Editing an antibody Fv against a bacterial nucleotidyltransferase domain

The target was a bacterial nucleotidyltransferase domain-containing protein.

Target sequence: MPLPNLNHEGELPEGIHPATIDEVVAQFGSGTEQRVVVTERLKHIYQLAKETGHLQRLLIFGSYITAKPKPNDIDVVIIFDDDFDIAACTEDIERLLTHQQTENEFGASIFWIRPSLLFLETLEEFVEGWQVKRDGTRRGIIEVRK

Starting heavy and light variable domains, each numbered sequentially: VH: QVQLQESGPGLVAPSQSLSITCTVSGFSLTSVHMNWVRQPPGKGLEWLGMIWNDGSTSYNSALKSRLSISKDNSKSQVFLKMNSLHTDDTARYYCARFRRPNRSYWGQGTTLTVSS VL: DIVLTQSPASLSASVGETVTITCRASGNILFLLAWYQQKQGKSPQLLVYYAFNLGDGVPSRFSGSGSGTQYSLKINSLQPDDFGSYYCQHQFSLPLTFGGGTKLEIK

The two are predicted to dock like this:
Amino acid sequence: MPLPNLNHEGELPEGIHPATIDEVVAQFGSGTEQRVVVTERLKHIYQLAKETGHLQRLLIFGSYITAKPKPNDIDVVIIFDDDFDIAACTEDIERLLTHQQTENEFGASIFWIRPSLLFLETLEEFVEGWQVKRDGTRRGIIEVRK
Amino acid sequence: QVQLQESGPGLVAPSQSLSITCTVSGFSLTSVHMNWVRQPPGKGLEWLGMIWNDGSTSYNSALKSRLSISKDNSKSQVFLKMNSLHTDDTARYYCARFRRPNRSYWGQGTTLTVSS
Amino acid sequence: DIVLTQSPASLSASVGETVTITCRASGNILFLLAWYQQKQGKSPQLLVYYAFNLGDGVPSRFSGSGSGTQYSLKINSLQPDDFGSYYCQHQFSLPLTFGGGTKLEIK
């Protein structure tokens, strides 16, 4: 199922759009050297998340999934199942999932959570919240499907 | 328009009980979790407890033996009851909805003074 | 219980200055941290959620940062309307505790 066209603001229309990693790469993965670099980071994040055996959902948001020619980083939210334990992961996975270590470096902003940590909102409210921009307006995000 | 408004007795004697009502509008209590927070004069914020959308409750452990939170979904009201009041319970009491992503909602608060 | 240690407890600064307030958690809270502003006599108002994201209508001179157990709120180019008290709150586990607060006064 193909992703919808970007709107007049260069963004996905509001909604949570399911797509395979290949469909995401087909639409956003080329055009500039920066997009190639960020795309390889996305593939790496996805592979490591799957290797944990605990990946349930992965969301992509931010400038990578817009018309911006040179997005600075890949922005993702990773939802693991409640059995996930970061202390049991390899050092590579743990380093990748440490948001602050990637914030000042070129490449990624990674948020991760388990559903049992959501005391103040439902899982769907949490997911839908990633559509909200700083100015309170909304735009679409992608949920990666198998 | 989301609104939260607390109402309570204002002045209560020690050893008596407190009952505060939070009346909400603009959303359904079946779709959110609601929280109670207090603030003693000149001091910081203290989380008291919450009532989940399904009606179950969780409390600050230090106060759990004296607290009861309940709600009436059809009247859009959340209730805080606290027994065995002490003068240290003097504070402004807030109900709040901590819904993310982009805002939280607080009532204006109601002041309780515990004094003989 | 996760304890939030907020510093400084009070701070004076002039209009136009940049200030930073810190919040240290006794355990990892991921990104589940909020910052609130409370003006005297008013209810708290959300500034930052998920450690980094500005609340609705919050000016971009506010920013949140941090990781694991260490978090900060930065206010660039202070305005007269920014004085008041600031609180962090974690939302990682029950109880949903607050930091002790920082009172920001304008010189």
């Amino acid at each position: 199922m193909p992703l919808p066209n970007l709107n007049h603001e260069g963004e996905l229309p509001e909604g949570i759009h399911p797509a395979t990693i290949d469909e995401v790469v087909a639409q956003f993965g080329s055009g500039t050297e920066q997009r190639v670099v960020v795309t390889e980071r996305l593939k790496h994040i996805y592979q490591l998340a799957k290797e944990t055996g605990h990946l349930q959902r992965l969301l992509i948001f931010g400038s990578y999934i817009t018309a911006k020619p040179k997005p600075n980083d890949i922005d993702v939210v990773i939802i693991f199942d409640d059995d996930f334990d970061i202390a049991a992961c390899t050092e590579d996975i743990e380093r990748l999932l440490t948001h602050q270590q990637t914030e000042n470096e070129f490449g990624a902003s990674i948020f991760w959570i388990r559903p049992s940590l959501l005391f103040l909102e439902t899982l769907e409210e949490f997911v839908e919240g990633w559509q909200v921009k700083r100015d309170g307006t909304r735009r679409g995000i992608i949920e990666v499907r198998k | 328009q989301v609104q939260l408004q607390e109402s309570g007795p204002g002045l209560v004697a020690p050893s008596q009980s407190l009952s505060i009502t939070c009346t909400v509008s603009g959303f359904s209590l079946t779709s959110v979790h609601m929280n109670w927070v207090r603030q003693p004069p000149g001091k910081g914020l203290e989380w008291l407890g919450m009532i989940w959308n399904d009606g179950s409750t969780s409390y600050n452990s230090a106060l759990k033996s004296r607290l009861s939170i309940s709600k009436d979904n059809s009247k859009s009201q959340v209730f805080l009851k606290m027994n065995s009041l002490h003068t240290d319970d003097t504070a402004r009491y807030y109900c709040a909805r901590f819904r993310r992503p982009n805002r939280s909602y607080w009532g204006q608060g109601t002041t309780l003074t515990v004094s003989s | 219980d996760i304890v939030l240690t907020q510093s400084p407890a009070s701070l004076s600064a002039s209009v136009g200055e940049t200030v930073t307030i810190t919040c240290r958690a006794s355990g990892n809270i991921l990104f589940l941290l909020a910052w609130y502003q409370q003006k005297q006599g008013k209810s708290p108002q959300l500034l930052v959620y998920y450690a980094f994201n500005l609340g609705d209508g919050v000016p971009s001179r506010f920013s949140g940062s941090g990781s694991g157990t260490q978090y900060s709120l930065k206010i660039n180019s202070l305005q007269p309307d920014d004085f008041g008290s600031y609180y962090c709150q974690h939302q990682f586990s029950l109880p949903l505790t607050f930091g002790g607060g920082t009172k920001l006064e304008i010189k």

All structures and binding outcomes here were computed predictions, and none was measured in an assay.

The first candidate carried heavy R100→H, in CDR-H3, where the arginine had no steady contact with the target. The edit was expected to strengthen the complex relative to the starting design, and this candidate became the reference. The histidine only grazed target E125, too little to explain the gain.

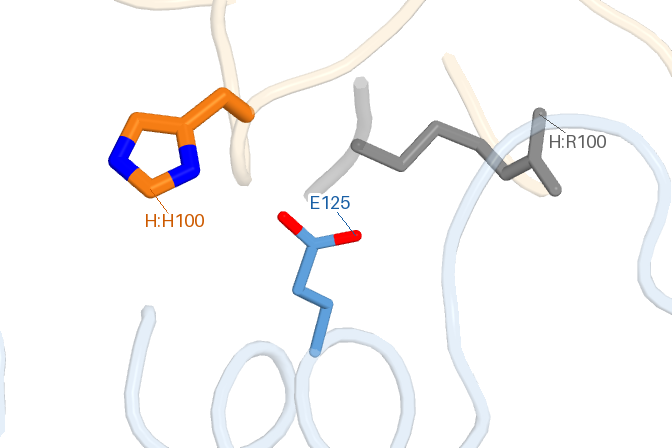
Heavy R100→H near target E125, with the old side chain in gray, the new one in orange and target residues in blue. Dashes in these pictures mark polar contacts in a single prediction; the text counts only contacts that most of the models share.

The second candidate made light S93→N in CDR-L3, where the serine brushed target F119. The predicted effect on binding, judged against the reference, was a reduction, and the serine stayed. Asparagine brushed F119 just as lightly, so the contacts offered no reason for the loss.

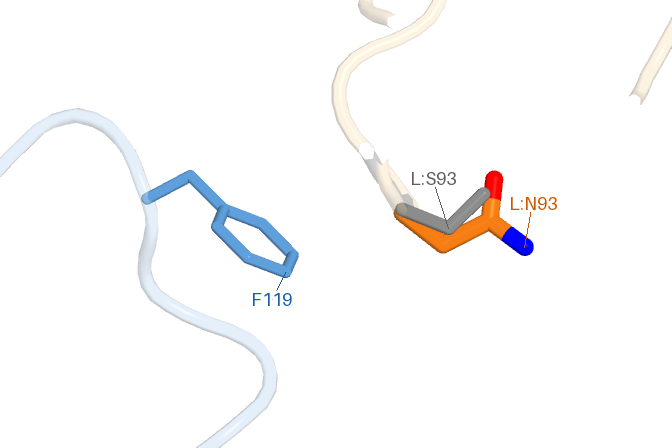
Light S93→N beside target F119.

Next came light Y49→F + Y50→V. Framework residue Y49 lay at the edge of target V132, while Y50, in CDR-L2, hydrogen-bonded to target E121 and packed against F126 and W130. For this variant, the interface was predicted to bind far worse, and the pair was dropped. No reliable pose emerged. Valine has neither a hydroxyl for the glutamate nor a ring for the aromatic residues, making position 50 the likelier cause, though the edits were not separated.

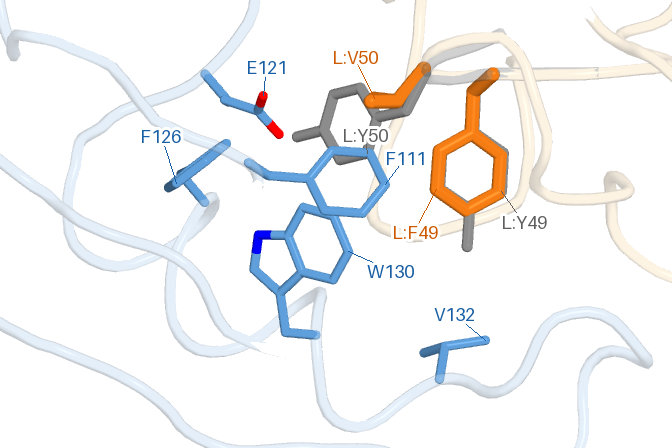
Light Y49→F + Y50→V laid onto the reference pose, with target F111, E121, F126, W130 and V132.

The fourth candidate combined light F52→L + L94→F. In CDR-L2, F52 rested on target F111 and R134; in CDR-L3, L94 rested on target F119. The model indicated that the pair greatly weakened the interface, and the reference stood. Both new side chains kept the same partners. A rigid ring may have fitted poorly at 94, or leucine at 52, but the contacts did not show which, if either.

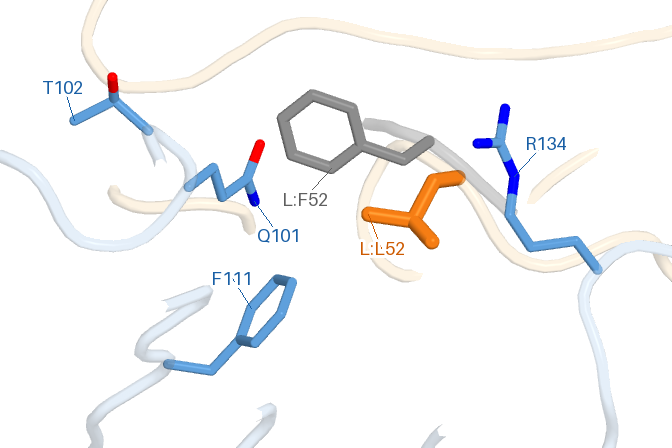
Light F52→L with target Q101, T102, F111 and R134.

The fifth candidate was heavy N53→R + light Y50→N. The heavy asparagine, in CDR-H2, skimmed target T122, and the tyrosine held target E121, F126 and W130. This mutant was predicted to bind less avidly than the reference and was set aside. Arginine still only skimmed T122, while the asparagine at light 50 hardly reached E121 and F126. Heavy H33 gained a backbone hydrogen bond to target F119, but losses included the salt bridge from heavy R97 to target E125. Both replacements of light Y50 thus pointed to a need for its long, hydroxyl-tipped ring, although each came with another edit.

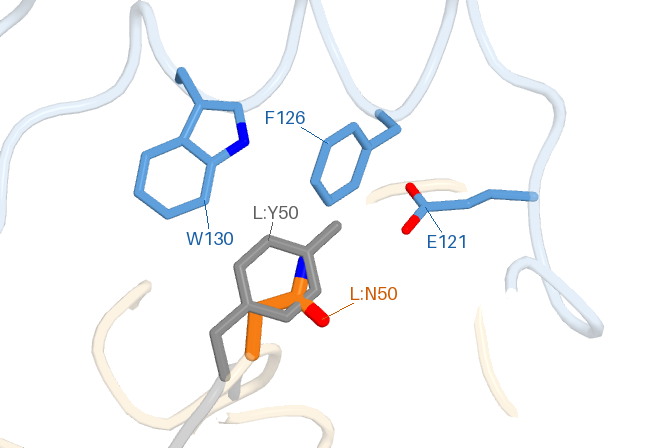
Light Y50→N with target E121, F126 and W130.

The sixth candidate introduced light D56→W in CDR-L2, where the aspartate had no lasting target contact. The computed effect was favorable for binding, and this became the reference. Tryptophan packed against target D135. Nearby, light L54 settled on target R134, and heavy N102 hydrogen-bonded to the backbone of target K133. The broad indole probably extended the interface along this loop, and removing a negative charge near D135 may also have helped.

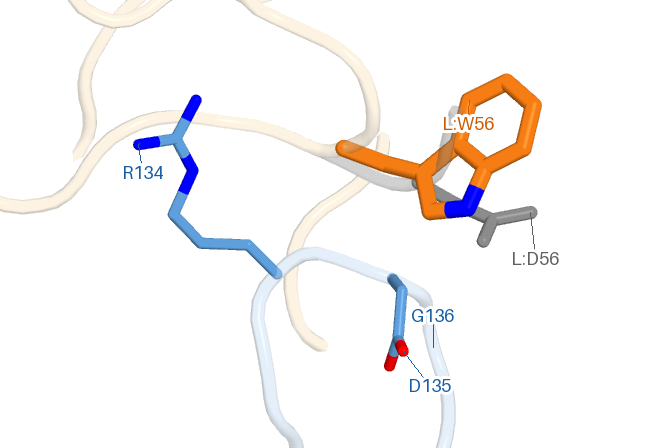
Light D56→W with target R134, D135 and G136.

The seventh candidate paired heavy S58→D + light S93→N. The heavy serine, in CDR-H2, made no steady target contact, and the light serine brushed target F119. The pair was expected to leave the complex about as strong as before, so the reference was retained. Aspartate found no partner, and asparagine again only brushed F119. Some packing appeared elsewhere, including light L32 on target L117, without a net benefit.

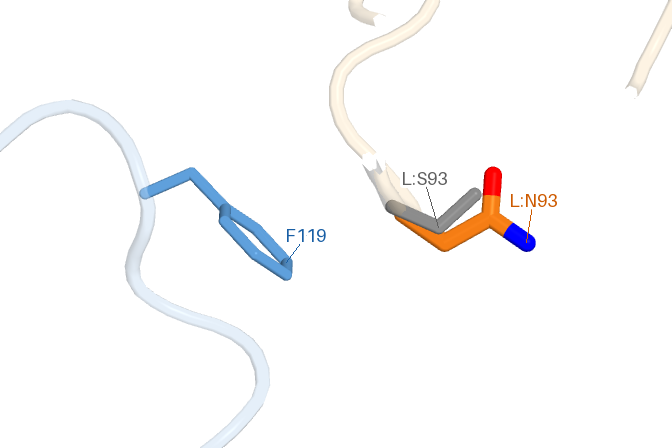
Light S93→N, made alongside heavy S58→D, with target F119.

The eighth candidate made heavy F98→E in CDR-H3, where the phenylalanine packed against target L120. The modelled effect on binding was a reduction, and the edit was not kept. Glutamate still lay against L120, and heavy H33 gained a hydrogen bond to the backbone of target L118. However, H33 left L120, light Y50 left target W130, and heavy N102 lost its bond to the K133 backbone. In this background, the cost seemed to lie in the rearrangement of surrounding contacts.

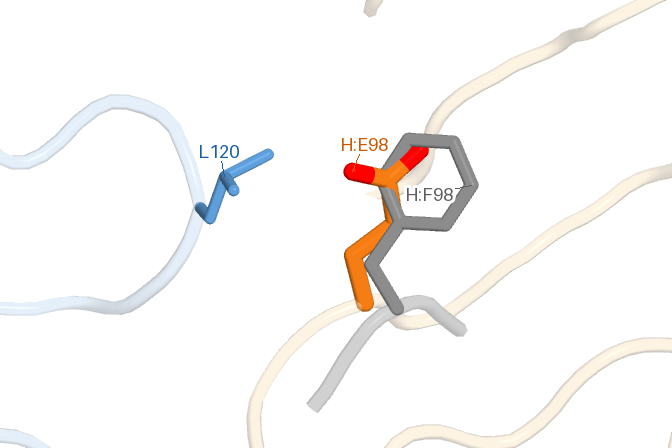
Heavy F98→E with target L120.

The ninth candidate carried heavy S58→D + heavy S104→T + light L32→F + light F52→S. Neither heavy serine touched the target steadily. Light L32, in CDR-L1, packed on target I113, and light F52 on target F111. For this variant, the interface was predicted to bind better, and all four edits entered the reference.

The new heavy residues remained out of contact, and light S52 only grazed target Q101 and F111. Light F32 reached target L118 as well as I113. Heavy H33 and N102 gained hydrogen bonds to the backbone of target L120 and R134, respectively, while heavy F98 came off L120 and heavy R97 lost its salt bridge. Fuller coverage of a hydrophobic patch by F32 was a plausible explanation, but no edit could be credited individually.

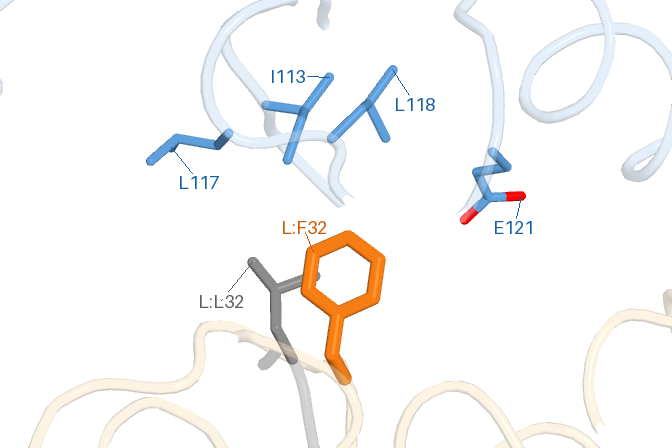
Light L32→F with target I113, L117, L118 and E121.

The tenth candidate changed light F31→Y + N53→D + L54→V + F92→S. In CDR-L1, F31 sat against target F111, I113 and F126. N53 lightly touched target F111 and W130, L54 packed on target R134, and F92 on target L117. According to the model, the set weakened the interface severely, and it was discarded.

The pose shifted. Tyrosine kept F111 and engaged target W112, including its backbone, but gave up I113 and F126. Aspartate lay against F111, valine lost R134, and serine scarcely reached L117 and F119. Shrinking or adding polarity to several hydrophobic side chains probably cost more than the new contacts returned.

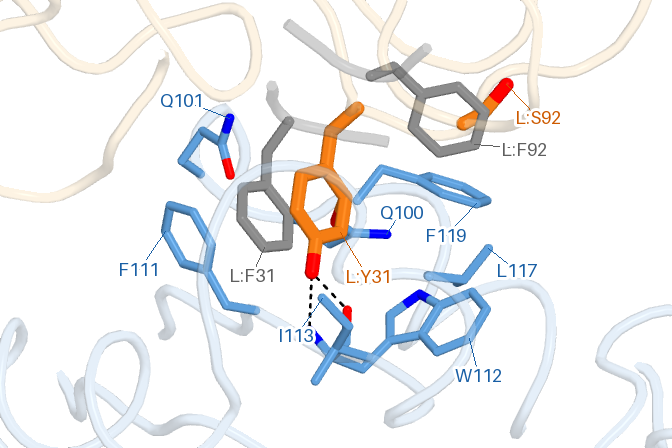
Light F31→Y + F92→S with target Q100, F111, W112, I113, L117 and F119.

The eleventh candidate was heavy N102→R + light S52→F + light W56→D + light S93→N. Heavy N102 packed on target V132 and hydrogen-bonded to the backbone of K133 and R134. Light W56 packed on target D135 and bonded to its backbone, while the serines had only glancing contacts, S52 with target Q101 and F111 and S93 with F119. The mutant was expected to bind far less avidly than the reference, which stayed in place. It could not be placed on the target with confidence. Replacing N102 and W56 together plausibly released the same target loop from both chains, though the other edits may have contributed.

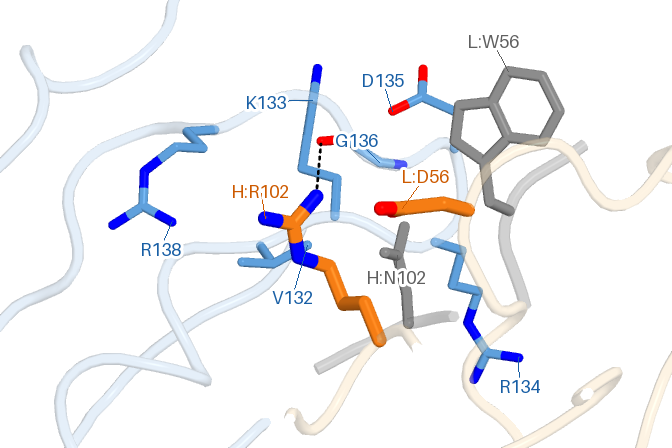
Heavy N102→R + light W56→D with the target stretch from V132 to G136, and R138.

The twelfth candidate made light F31→N, replacing the ring that packed on target F111, I113 and F126. The predicted effect was strongly unfavorable for binding, and phenylalanine was retained. No dependable pose was found. Because this edit came alone, it offered direct evidence that the position mattered. A small polar amide presumably could not cover that hydrophobic cluster.

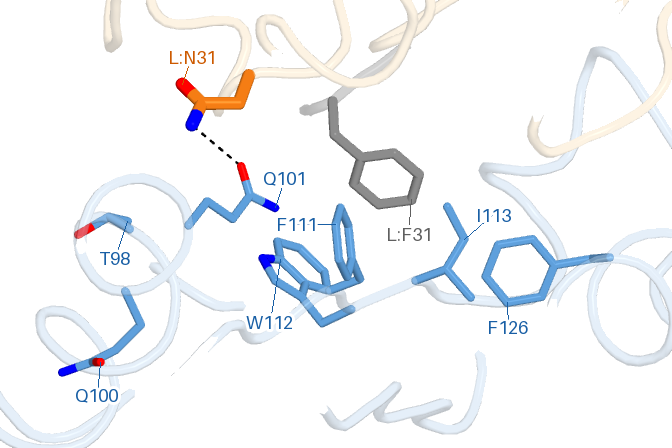
Light F31→N with target residues including F111, W112, I113 and F126.

The thirteenth candidate joined heavy R99→K + light S52→F. The CDR-H3 arginine packed on target L120 and E121, hydrogen-bonded to the L120 backbone and formed a salt bridge with target E125. The serine grazed target Q101 and F111. The pair was expected to weaken the complex and was not adopted. Lysine kept the salt bridge but lost L120, while phenylalanine packed on Q101 and F111. Arginine's branched tip can serve several acceptors at once, so charge alone may have been insufficient, although the restored ring could also have been responsible.

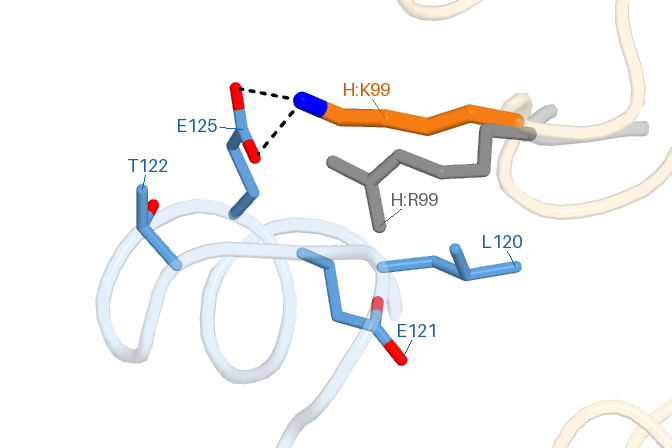
Heavy R99→K with target L120, E121, T122 and E125.

The fourteenth candidate combined heavy F98→E + light S93→N. In this reference the phenylalanine had no steady target contact, and the serine still brushed target F119. The predicted effect on binding was an improvement, and both edits were carried forward. Glutamate packed against target L120 and asparagine brushed F119, while heavy H33 lost its packing on L120 and heavy N102 its bond to the R134 backbone. Each edit had fared worse alone in an earlier reference. Perhaps the phenylalanine had become dispensable once it left L120, but the contacts did not clearly explain the reversal.

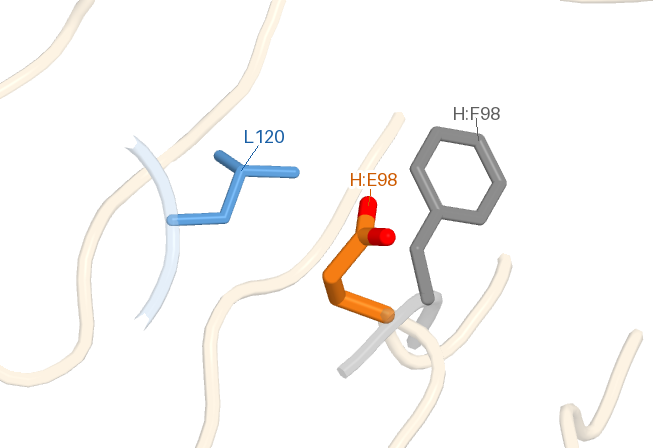
Heavy F98→E, made alongside light S93→N, with target L120.

That candidate was the best overall, with a confidently modelled interface and far better predicted binding than the start. It carried heavy S58→D + F98→E + R100→H + S104→T and light L32→F + F52→S + D56→W + S93→N.

Final sequences: VH: QVQLQESGPGLVAPSQSLSITCTVSGFSLTSVHMNWVRQPPGKGLEWLGMIWNDGSTDYNSALKSRLSISKDNSKSQVFLKMNSLHTDDTARYYCARERHPNRTYWGQGTTLTVSS VL: DIVLTQSPASLSASVGETVTITCRASGNILFFLAWYQQKQGKSPQLLVYYASNLGWGVPSRFSGSGSGTQYSLKINSLQPDDFGSYYCQHQFNLPLTFGGGTKLEIK

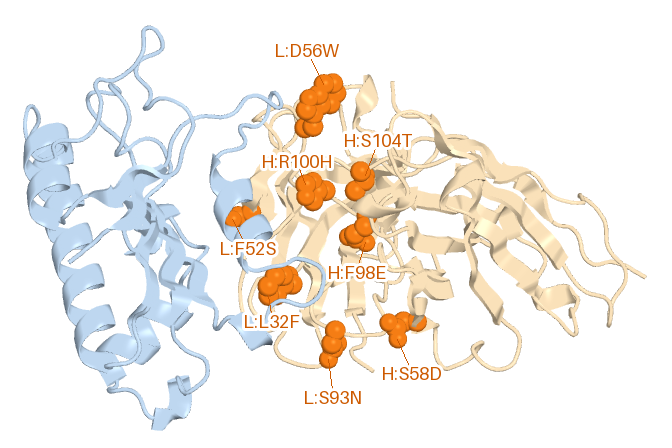
The final complex, with the target in pale blue, the binder in pale orange and side chains that differ from the start as orange spheres.

The predictions favored a binder that covered this target's hydrophobic surface with large nonpolar side chains. The clearest case was phenylalanine at light 31, against target F111, I113 and F126. Light F32 and F92 covered target I113, L117 and L118, while heavy W52 and light L94 and L96 gathered around target F119 and L120. Favored polar contacts, on evidence from combined edits, were tyrosine at light 50, bonding to target E121 while packing on F126 and W130, and arginine at heavy 99, paired with E121 in the final model. Along the target loop from V132 to D135, the predictions favored tryptophan at light 56, supported by light L54 and by heavy N102 bonding to the backbone.

They disfavored small or polar replacements at light 31 and, less certainly, at light 50 and 92, as well as giving up heavy N102 and light W56 together. Heavy 98 and light 93 had no fixed preference, and edits there needed judging afresh in each background.